The target is a DUF1801 domain-containing protein from Leeuwenhoekiella, and the sequence used here may be just one domain of it. The site combines a short helical stretch near the N-terminus with several strands and their neighboring loops.

Target sequence: MNTTEATNVSEYIAEFPEEVQEKMKLIRSLIKKAAPEATEGISYHMPAYKLNKKPLVYFGGFVNHIGFMPLR

The binder is an antibody Fv, with heavy (HC) and light (LC) chains each numbered sequentially rather than by an antibody scheme.

Starting design: VH: EVQLVESGGGLVQPGGSLRLSCAASGFDIDDGAMHWVRQAPGKGLEWVASILPGIGKTSYADSVKGRFTISADTSKNTAYLQMNSLRAEDTAVYYCARDERFQENDNSDLEYLVYWGQGTLVTVSS VL: DIQMTQSPSSLSASVGDRVTITCRASQSIGNYLAWYQQKPGKAPKLLIYSASSLQSGVPSRFSGSRSGTDFTLTISSLQPEDFATYYCQQSYSSGLALTFGQGTKVEIK

Predicted structure:
């Protein structure tokens, strides 16, 4: 899987095995529900969410797990 | 109005330590990554270390791993480079640099260095 | 480990010349490539990002292009202020890692 060329979160998720994709889609859904006004995109090669032009949370896949990296 | 100001450079003996500071103004350092890039006299640019302060993610060049530590104090809007076990080959001008800000481009996945400080000279010599 | 190889390492040119500098990546890096200009005693200045996008405030005589893993910086008509050293930089590597080319010095003929 090669996630570094993904330009949006859908493309990023698609690079992972299906069971990981399902977990990422759940995380994506929960973030959108919790922060509906946040802007979704890719920053630093990871799905990123921004609110009021400040980073809110990142998430990303690792070899054996998914990391959820919230900010403050 | 964005400004980066490095400080803390100087003359140090091999095996010694030095801490560099990069004071930022005009933006919050926790909004994106901060980078240290060095240039030995008469040589090219070499990436040293990066930090994404909001999540504490760091990365280091192989040449400095285990000896250098990048950090940030968001309350002071300042990034740091702690340099230990210094060697002669660490002699360089050290720049701090910052990639594109969110307000003009919400997608910062390209990591291109728009803002640079003036640099601070570190000389490692007996 | 991604290596960026610039050529030539130096060149001599006259005002008005068309100058081209090449940077080759050791693997595919997409468009994750930037070009910088550096004058003696100064910090680098971003010229081109995303392989071909011109940074704000940079004269239109500068352009960037990509063919596979080969990237080119072109100065269409060299000006006196363009005598400098030029660096490419990849940002394809994960984990915030960056890599610079070794530089190309453009000198007056």
């Amino acid at each position: 899987m090669n996630t570094t060329e993904a330009t949006n979160v859908s493309e990023y998720i698609a690079e992972f095995p299906e069971e990981v994709q399902e977990k990422m889609k759940l995380i994506r859904s929960l973030i959108k529900k919790a922060a509906p006004e946040a802007t979704e995109g890719i920053s630093y090669h990871m799905p990123a969410y921004k609110l009021n032009k400040k980073p809110l949370v990142y998430f990303g896949g690792f070899v054996n797990h998914i990391g959820f990296m919230p900010l403050r | 109005e964005v400004q980066l100001v490095e400080s803390g450079g100087g003359l140090v003996q091999p095996g010694g330590s030095l801490r560099l500071s990069c004071a930022a103004s005009g933006f919050d350092i926790d909004d994106g990554a901060m980078h240290w890039v060095r240039q030995a006299p008469g040589k090219g640019l070499e990436w040293v270390a990066s930090i994404l302060p909001g999540i504490g993610k760091t990365s280091y060049a192989d040449s400095v791993k285990g000896r250098f530590t990048i950090s940030a104090d968001t309350s002071k809007n300042t990034a740091y480079l702690q340099m230990n076990s210094l060697r002669a080959e660490d002699t360089a001008v050290y720049y701090c640099a910052r990639d594109e800000r969110f307000q003009e481009n919400d997608n910062s996945d390209l990591e291109y260095l728009v803002y640079w400080g003036q640099g601070t000279l570190v000389t490692v010599s007996s | 480990d991604i290596q960026m190889t610039q050529s030539p390492s130096s060149l001599s040119a006259s005002v008005g010349d068309r100058v081209t500098i090449t940077c080759r990546a050791s693997q595919s890096i997409g468009n994750y490539l930037a070009w910088y200009q550096q004058k003696p005693g100064k910090a680098p200045k971003l010229l081109i990002y995303s392989a071909s996008s011109l940074q704000s405030g940079v004269p239109s005589r500068f352009s960037g292009s990509r063919s596979g893993t080969d990237f080119t910086l072109t100065i269409s008509s060299l000006q006196p202020e363009d005598f400098a050293t030029y660096y490419c930089q990849q940002s394809y590597s994960s984990g915030l890692a960056l890599t610079f080319g070794q530089g190309t010095k453009v000198e007056i003929k």

All structures and binding changes here are computed, and none has been measured. Each design is compared with the working design, the best one so far. The starting antibody cannot be placed on the target with confidence.

## Design 1: HC G54T

Q: HC G54, in CDR-H2, has no side chain and no reliable contacts yet. What does a small, polar threonine do here?

A: The mutation is predicted to be harmless, with no real gain either. The antibody's placement stays uncertain, so no contacts can be assigned to the threonine. We keep the starting design.

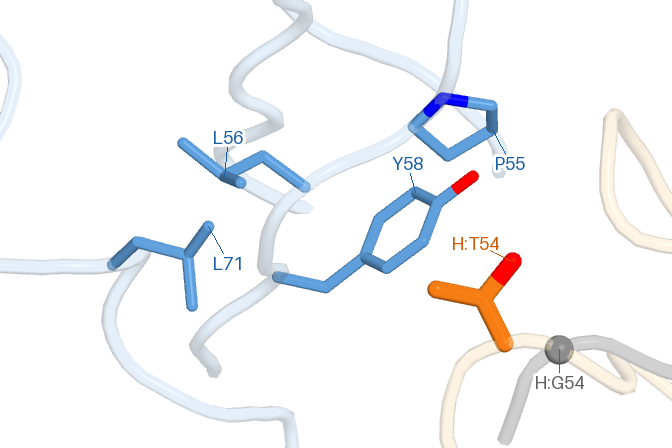
HC G54T near target P55, L56, Y58 and L71, with the old side chain in gray, the new one in orange and target residues in blue. Dashes in these pictures mark polar contacts in a single prediction; the text counts only contacts that most of the models share.

## Design 2: HC D31K/F102W

Q: Neither HC D31 in CDR-H1 nor HC F102 in CDR-H3 has known partners. What if we reverse the first one's charge and enlarge the second one's ring?

A: The pair is predicted to be harmful and is dropped. There is still no dependable pose to explain why, or to show which mutation matters.

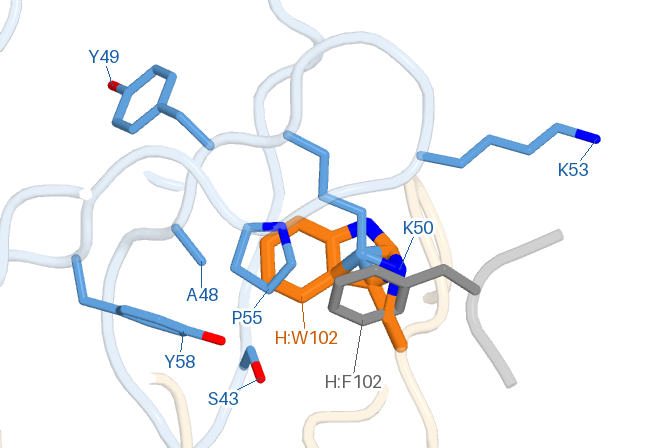
HC F102W, with target S43, K50, K53, P55 and Y58 among the residues drawn.

## Design 3: HC D28Q, LC Y92Q

Q: HC D28 in CDR-H1 and LC Y92 in CDR-L3 also lack established contacts. How does glutamine fare at both?

A: The prediction is that this is harmful. The design gives up a negative charge and an aromatic ring, but with the pose unresolved, neither loss can be singled out. The starting design stays.

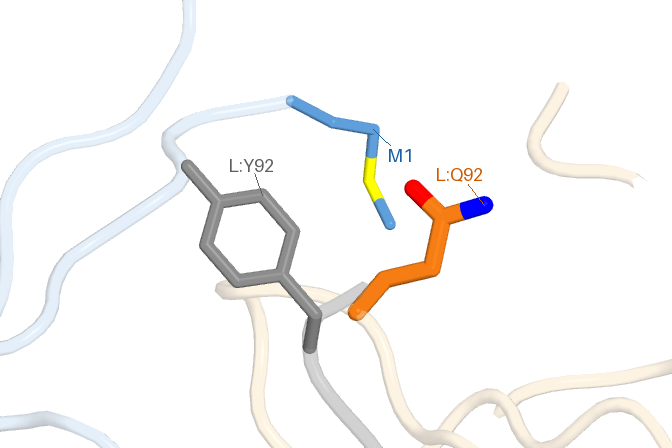
LC Y92Q beside target M1, with the old binder laid onto the new pose.

## Design 4: HC G54F

Q: Back at HC G54, still without a defined partner, what happens with phenylalanine?

A: This mutation is predicted to be helpful, and it becomes the working design. A credible pose appears, with HC F54 resting against target P55, L56, Y58 and R72. Proline, leucine and tyrosine offer a largely nonpolar surface. A broad ring can probably cover it in a way that glycine and threonine cannot.

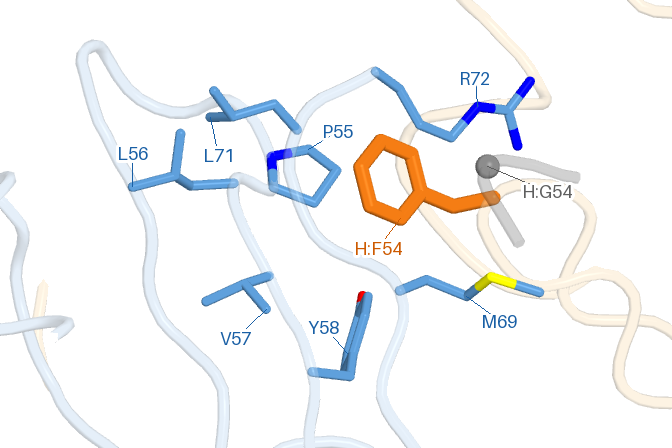
HC G54F with target P55, L56, Y58, R72 and their neighbors.

## Design 5: HC P53F

Q: Next door in CDR-H2, HC P53 makes no consistent contact with the target. What does phenylalanine do at this position?

A: Here it is predicted to be harmful, and the pose becomes uncertain again. The bulky ring may disturb the loop that presents HC F54, though no contacts are available to confirm that. The mutation is discarded.

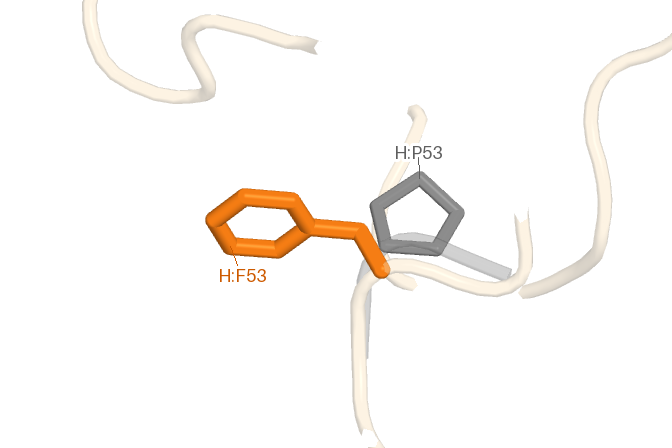
HC P53F, with no target residue close enough to draw.

## Design 6: HC G32L/D109E

Q: HC G32 in CDR-H1 only grazes target Y44, and HC D109 in CDR-H3 has no stable partner. What comes of a leucine at the first and a longer acid at the second?

A: Together they are predicted to be helpful, and both join the working design. HC L32 still only grazes target Y44, and HC E109 has no stable partner either, but the pose shifts.

HC E100 gains a salt bridge to target K50, and HC R101 a backbone hydrogen bond to target S43. HC D99 trades its side-chain hydrogen bond and packing with target Y44 for a backbone hydrogen bond, while HC E111 stops packing against that tyrosine. The benefit seems indirect, perhaps through loop shape, and cannot be assigned to either mutation.

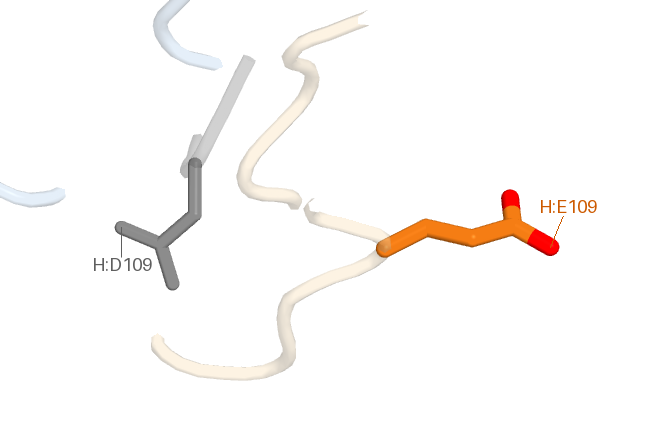
HC D109E, with the old binder laid onto the new pose and no target residue near enough to draw.

## Design 7: HC S108K

Q: HC S108 in CDR-H3 has no lasting contact with the target. What about a long, positively charged lysine?

A: This change is predicted to be harmful and is not kept. The lysine finds no lasting contact either, so the interface offers no clear explanation.

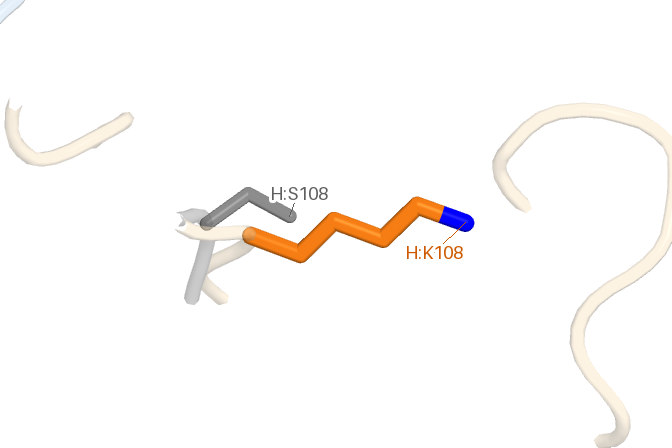
HC S108K, with no target residue in drawing range.

## Design 8: HC K57R/S108K

Q: HC K57 in CDR-H2, like HC S108, has no regular partner. What if the same lysine mutation comes with an arginine at HC 57?

A: The combination is predicted to be helpful and becomes the working design. The pose moves, and HC R57 lies against target M46. HC K108 now hydrogen-bonds to the backbone of target T4 and A6 and packs against target T7 and I42. Its amine suits backbone carbonyls, while its carbon chain can rest on nonpolar groups.

HC D99 regains its side-chain hydrogen bond and packing with target Y44 in place of the backbone bond. The HC E100 salt bridge and HC R101 backbone bond disappear, leaving R101 near the like charge of target K50.

The arginine is the only difference from design 7, so it probably favors a pose the lysine can use. It is not tested alone.

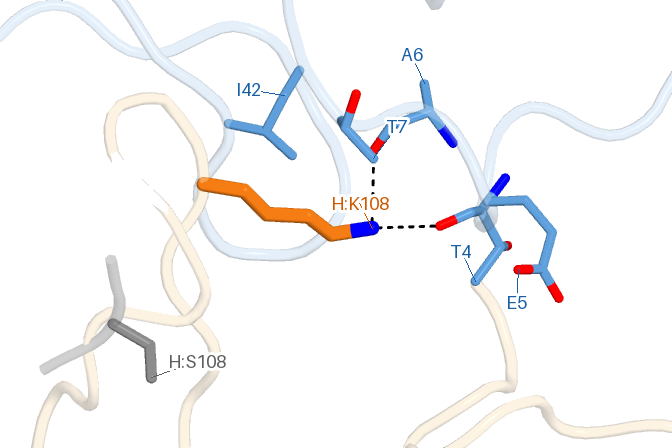
HC S108K with target T4, E5, A6, T7 and I42, the old binder laid onto the new pose.

## Design 9: HC P53T/E104V

Q: HC P53 in CDR-H2 and HC E104 in CDR-H3 both lack steady contacts. How do the small, branched threonine and valine do?

A: They are predicted to be helpful, and both are carried forward. Neither engages the target steadily. HC D31 even loses its packing against target P55, and LC Y92 its backbone hydrogen bond to target T4. The contacts do not explain the gain, which could come from either mutation.

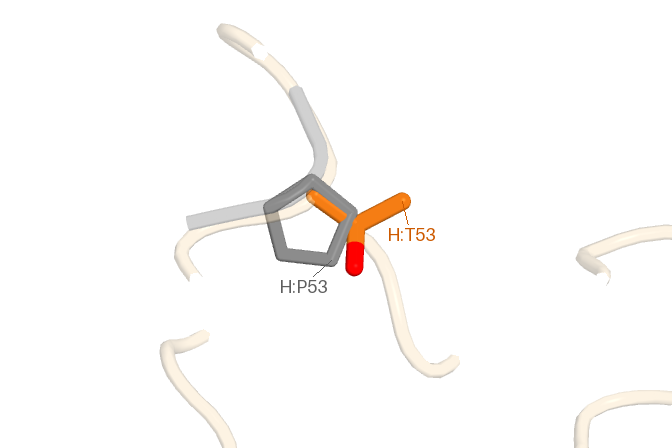
HC P53T, with no target residue near enough to show.

## Design 10: HC L32A/L110F

Q: HC L32 brushes target Y44, and HC L110 in CDR-H3 brushes target H45. What if the first shrinks and the second turns aromatic?

A: The result is predicted to be harmful, so both leucines stay. HC A32 still brushes target Y44, HC F110 has no consistent contact, and HC R101 moves its packing from target K50 to Y44. Either leucine may help support the loops, but this pair cannot tell us which.

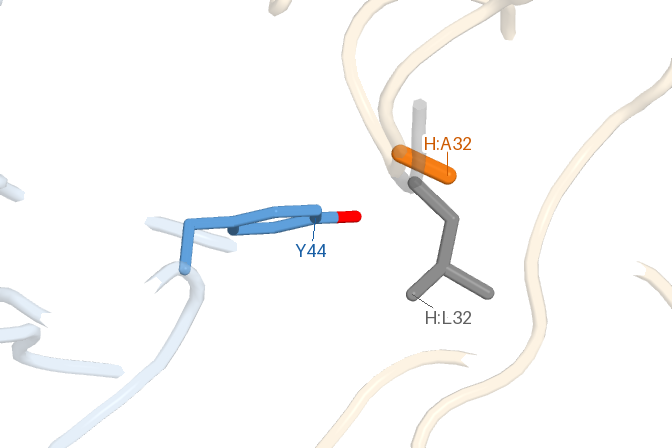
HC L32A next to target Y44.

## Design 11: HC Y112F

Q: HC Y112 in CDR-H3 has no persistent target contact. Does its hydroxyl matter?

A: Removing it is predicted to be harmless. Phenylalanine has no persistent contact either, which fits a hydroxyl with little role at the interface. The working design is unchanged.

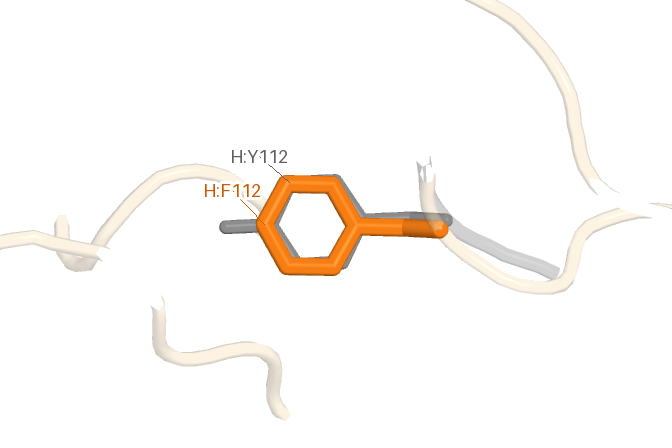
HC Y112F, with no target residue close enough to appear.

## Design 12: HC L32N

Q: HC L32 has only a light touch on target Y44. What does asparagine, similar in size but polar, do there?

A: It is predicted to be very harmful and is rejected. The light touch remains, but HC K108 loses its hydrogen bonds to the backbone of target T4 and A6, and HC D31 its packing against target K54. New backbone hydrogen bonds from LC Y92 and LC S93 to target H45, and packing of HC R101 against target Y44, apparently do not compensate. The leucine's nonpolar bulk may hold the surrounding loops in position.

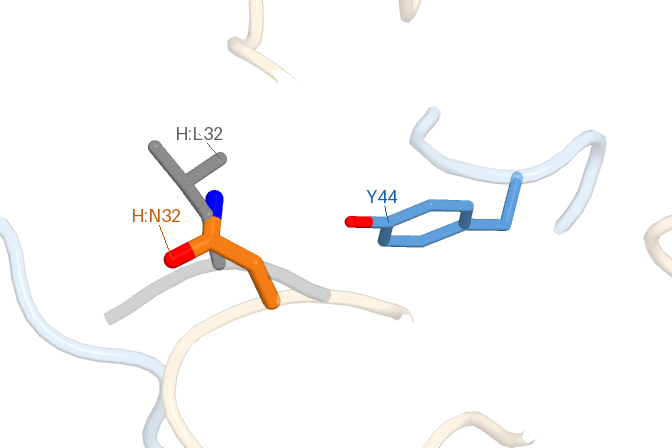
HC L32N beside target Y44.

## Design 13: HC L32I/R101P

Q: HC L32 skims target Y44, while HC R101 in CDR-H3 leans on target K50 despite their like charges. What do isoleucine and proline do in their places?

A: The pair is predicted to be harmless but no improvement, so it is not adopted. HC I32 still skims target Y44, HC P101 has no steady contact, and HC D31 shifts its packing from target K54 to P55. Isoleucine plausibly stands in for leucine, and relief of repulsion may offset the arginine's lost packing. Opposing effects of the two mutations are also possible.

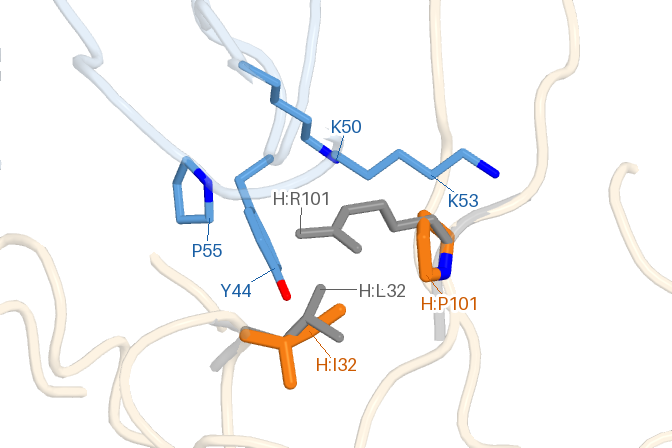
HC L32I/R101P with target Y44, K50, K53 and P55.

## Design 14: HC D99F/K108Y

Q: In CDR-H3, HC D99 hydrogen-bonds to and packs against target Y44. HC K108 bonds to the backbone of target T4 and A6 and lies along T7 and I42. What if both become aromatic?

A: This is predicted to be strongly harmful and is set aside. The rings keep the packing partners but lose the hydrogen bonds. Packing also disappears between HC I55 and target M46, HC R101 and target K50, and HC N107 and target N8. Nonpolar contact seems a poor substitute for these polar interactions, though each mutation's share is unknown.

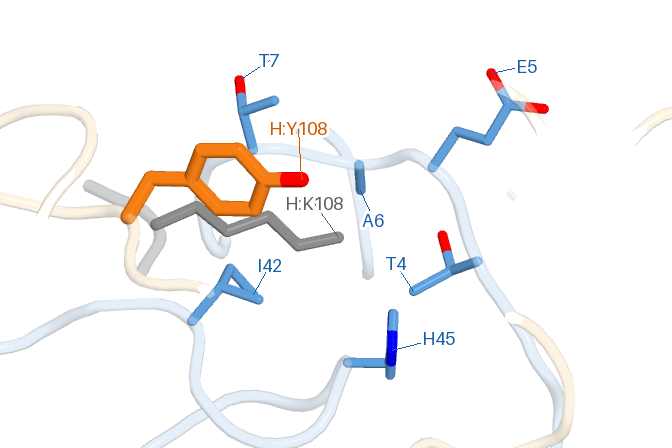
HC K108Y with target T4, A6, T7, I42 and nearby residues.

## Design 15: LC Y32N/S91F

Q: LC Y32 in CDR-L1 hydrogen-bonds to the backbone of target T4 and packs against T4 and H45. LC S91 in CDR-L3 makes a backbone hydrogen bond to target H45. What happens when the first loses a ring and the second gains one?

A: The computed effect is very harmful, and neither mutation is kept. Those hydrogen bonds survive, but the tyrosine's packing is gone and the pose shifts. HC I55 leaves target M46, and HC D99 swaps its side-chain hold on target Y44 for a backbone bond. HC D31 newly meets target P55, and HC F54 meets target M69. Lost ring packing, crowding by LC F91, or both could be responsible.

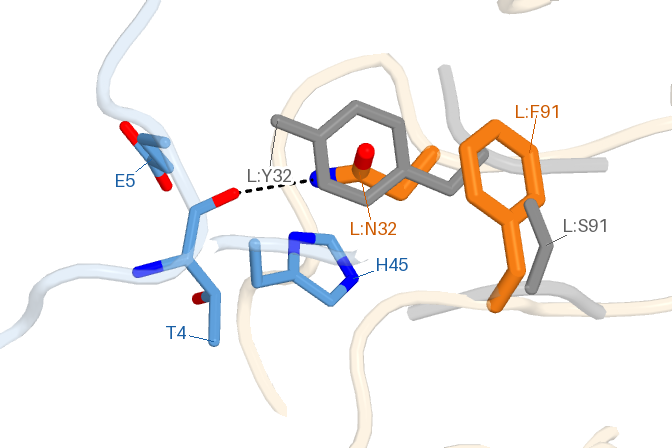
LC Y32N/S91F with target T4, E5 and H45.

## Design 16: HC D99N, LC L96Y

Q: HC D99 hydrogen-bonds to and rests against target Y44, which LC L96 in CDR-L3 also contacts. How do a neutral amide and a larger ring fare?

A: They are predicted to be severely harmful and are dropped. The antibody can no longer be placed reliably. Asparagine may be a weaker partner for the target's tyrosine, or the new ring may crowd it, but this cannot be settled without a pose.

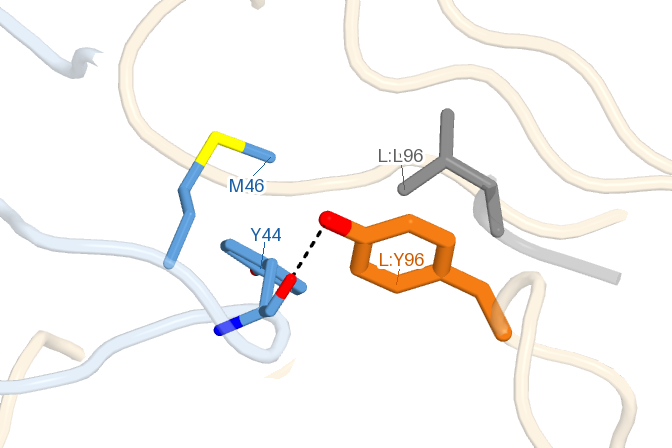
LC L96Y with target Y44 and M46.

## What this target wants

The best design overall is design 9, carrying HC G32L/P53T/G54F/K57R/E104V/S108K/D109E. It is predicted to bind far better than the start, with a moderately confident interface.

Final design: VH: EVQLVESGGGLVQPGGSLRLSCAASGFDIDDLAMHWVRQAPGKGLEWVASILTFIGRTSYADSVKGRFTISADTSKNTAYLQMNSLRAEDTAVYYCARDERFQVNDNKELEYLVYWGQGTLVTVSS VL: DIQMTQSPSSLSASVGDRVTITCRASQSIGNYLAWYQQKPGKAPKLLIYSASSLQSGVPSRFSGSRSGTDFTLTISSLQPEDFATYYCQQSYSSGLALTFGQGTKVEIK

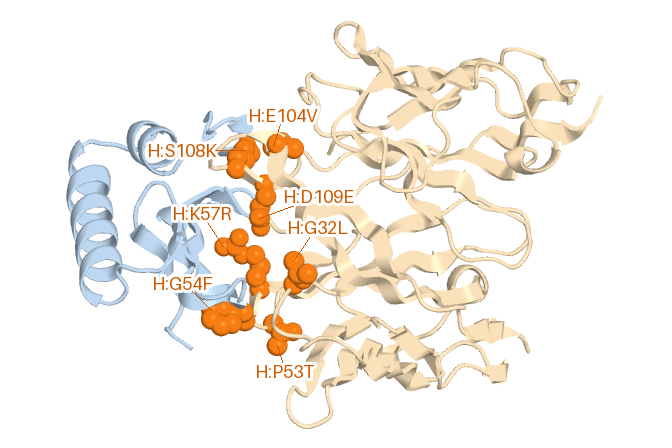
The whole final complex, with the target in pale blue, the binder in pale orange and side chains that differ from the start as orange spheres.

The predictions favor an aromatic ring at HC 54 against target P55, L56 and Y58, the clearest gain from a single mutation. Nearby, HC L52 and HC I55 add nonpolar contact with target Y58, and HC I55 and HC R57 cover target M46. Lysine at HC 108 reaches the backbone of target T4 and A6, but is favored only alongside HC R57.

Target Y44 is the hub of the modelled interface, surrounded by HC A33, L52, D99 and E111 and by LC L96. The predictions favor keeping the acid at HC 99, the leucine at LC 96, and LC Y32 with a small LC S91 by target H45, although these were only changed in pairs. Acids also suit the target's lysines: in the final model, HC D28 and D31 form salt bridges with target K54, and HC E109 with target K50.

Away from the main contacts, the predictions favor a bulky nonpolar residue at HC 32 and a compact one at HC 53. They argue against asparagine at HC 32, phenylalanine at HC 53, and replacing the hydrogen-bonding pair HC D99 and K108 with aromatic rings.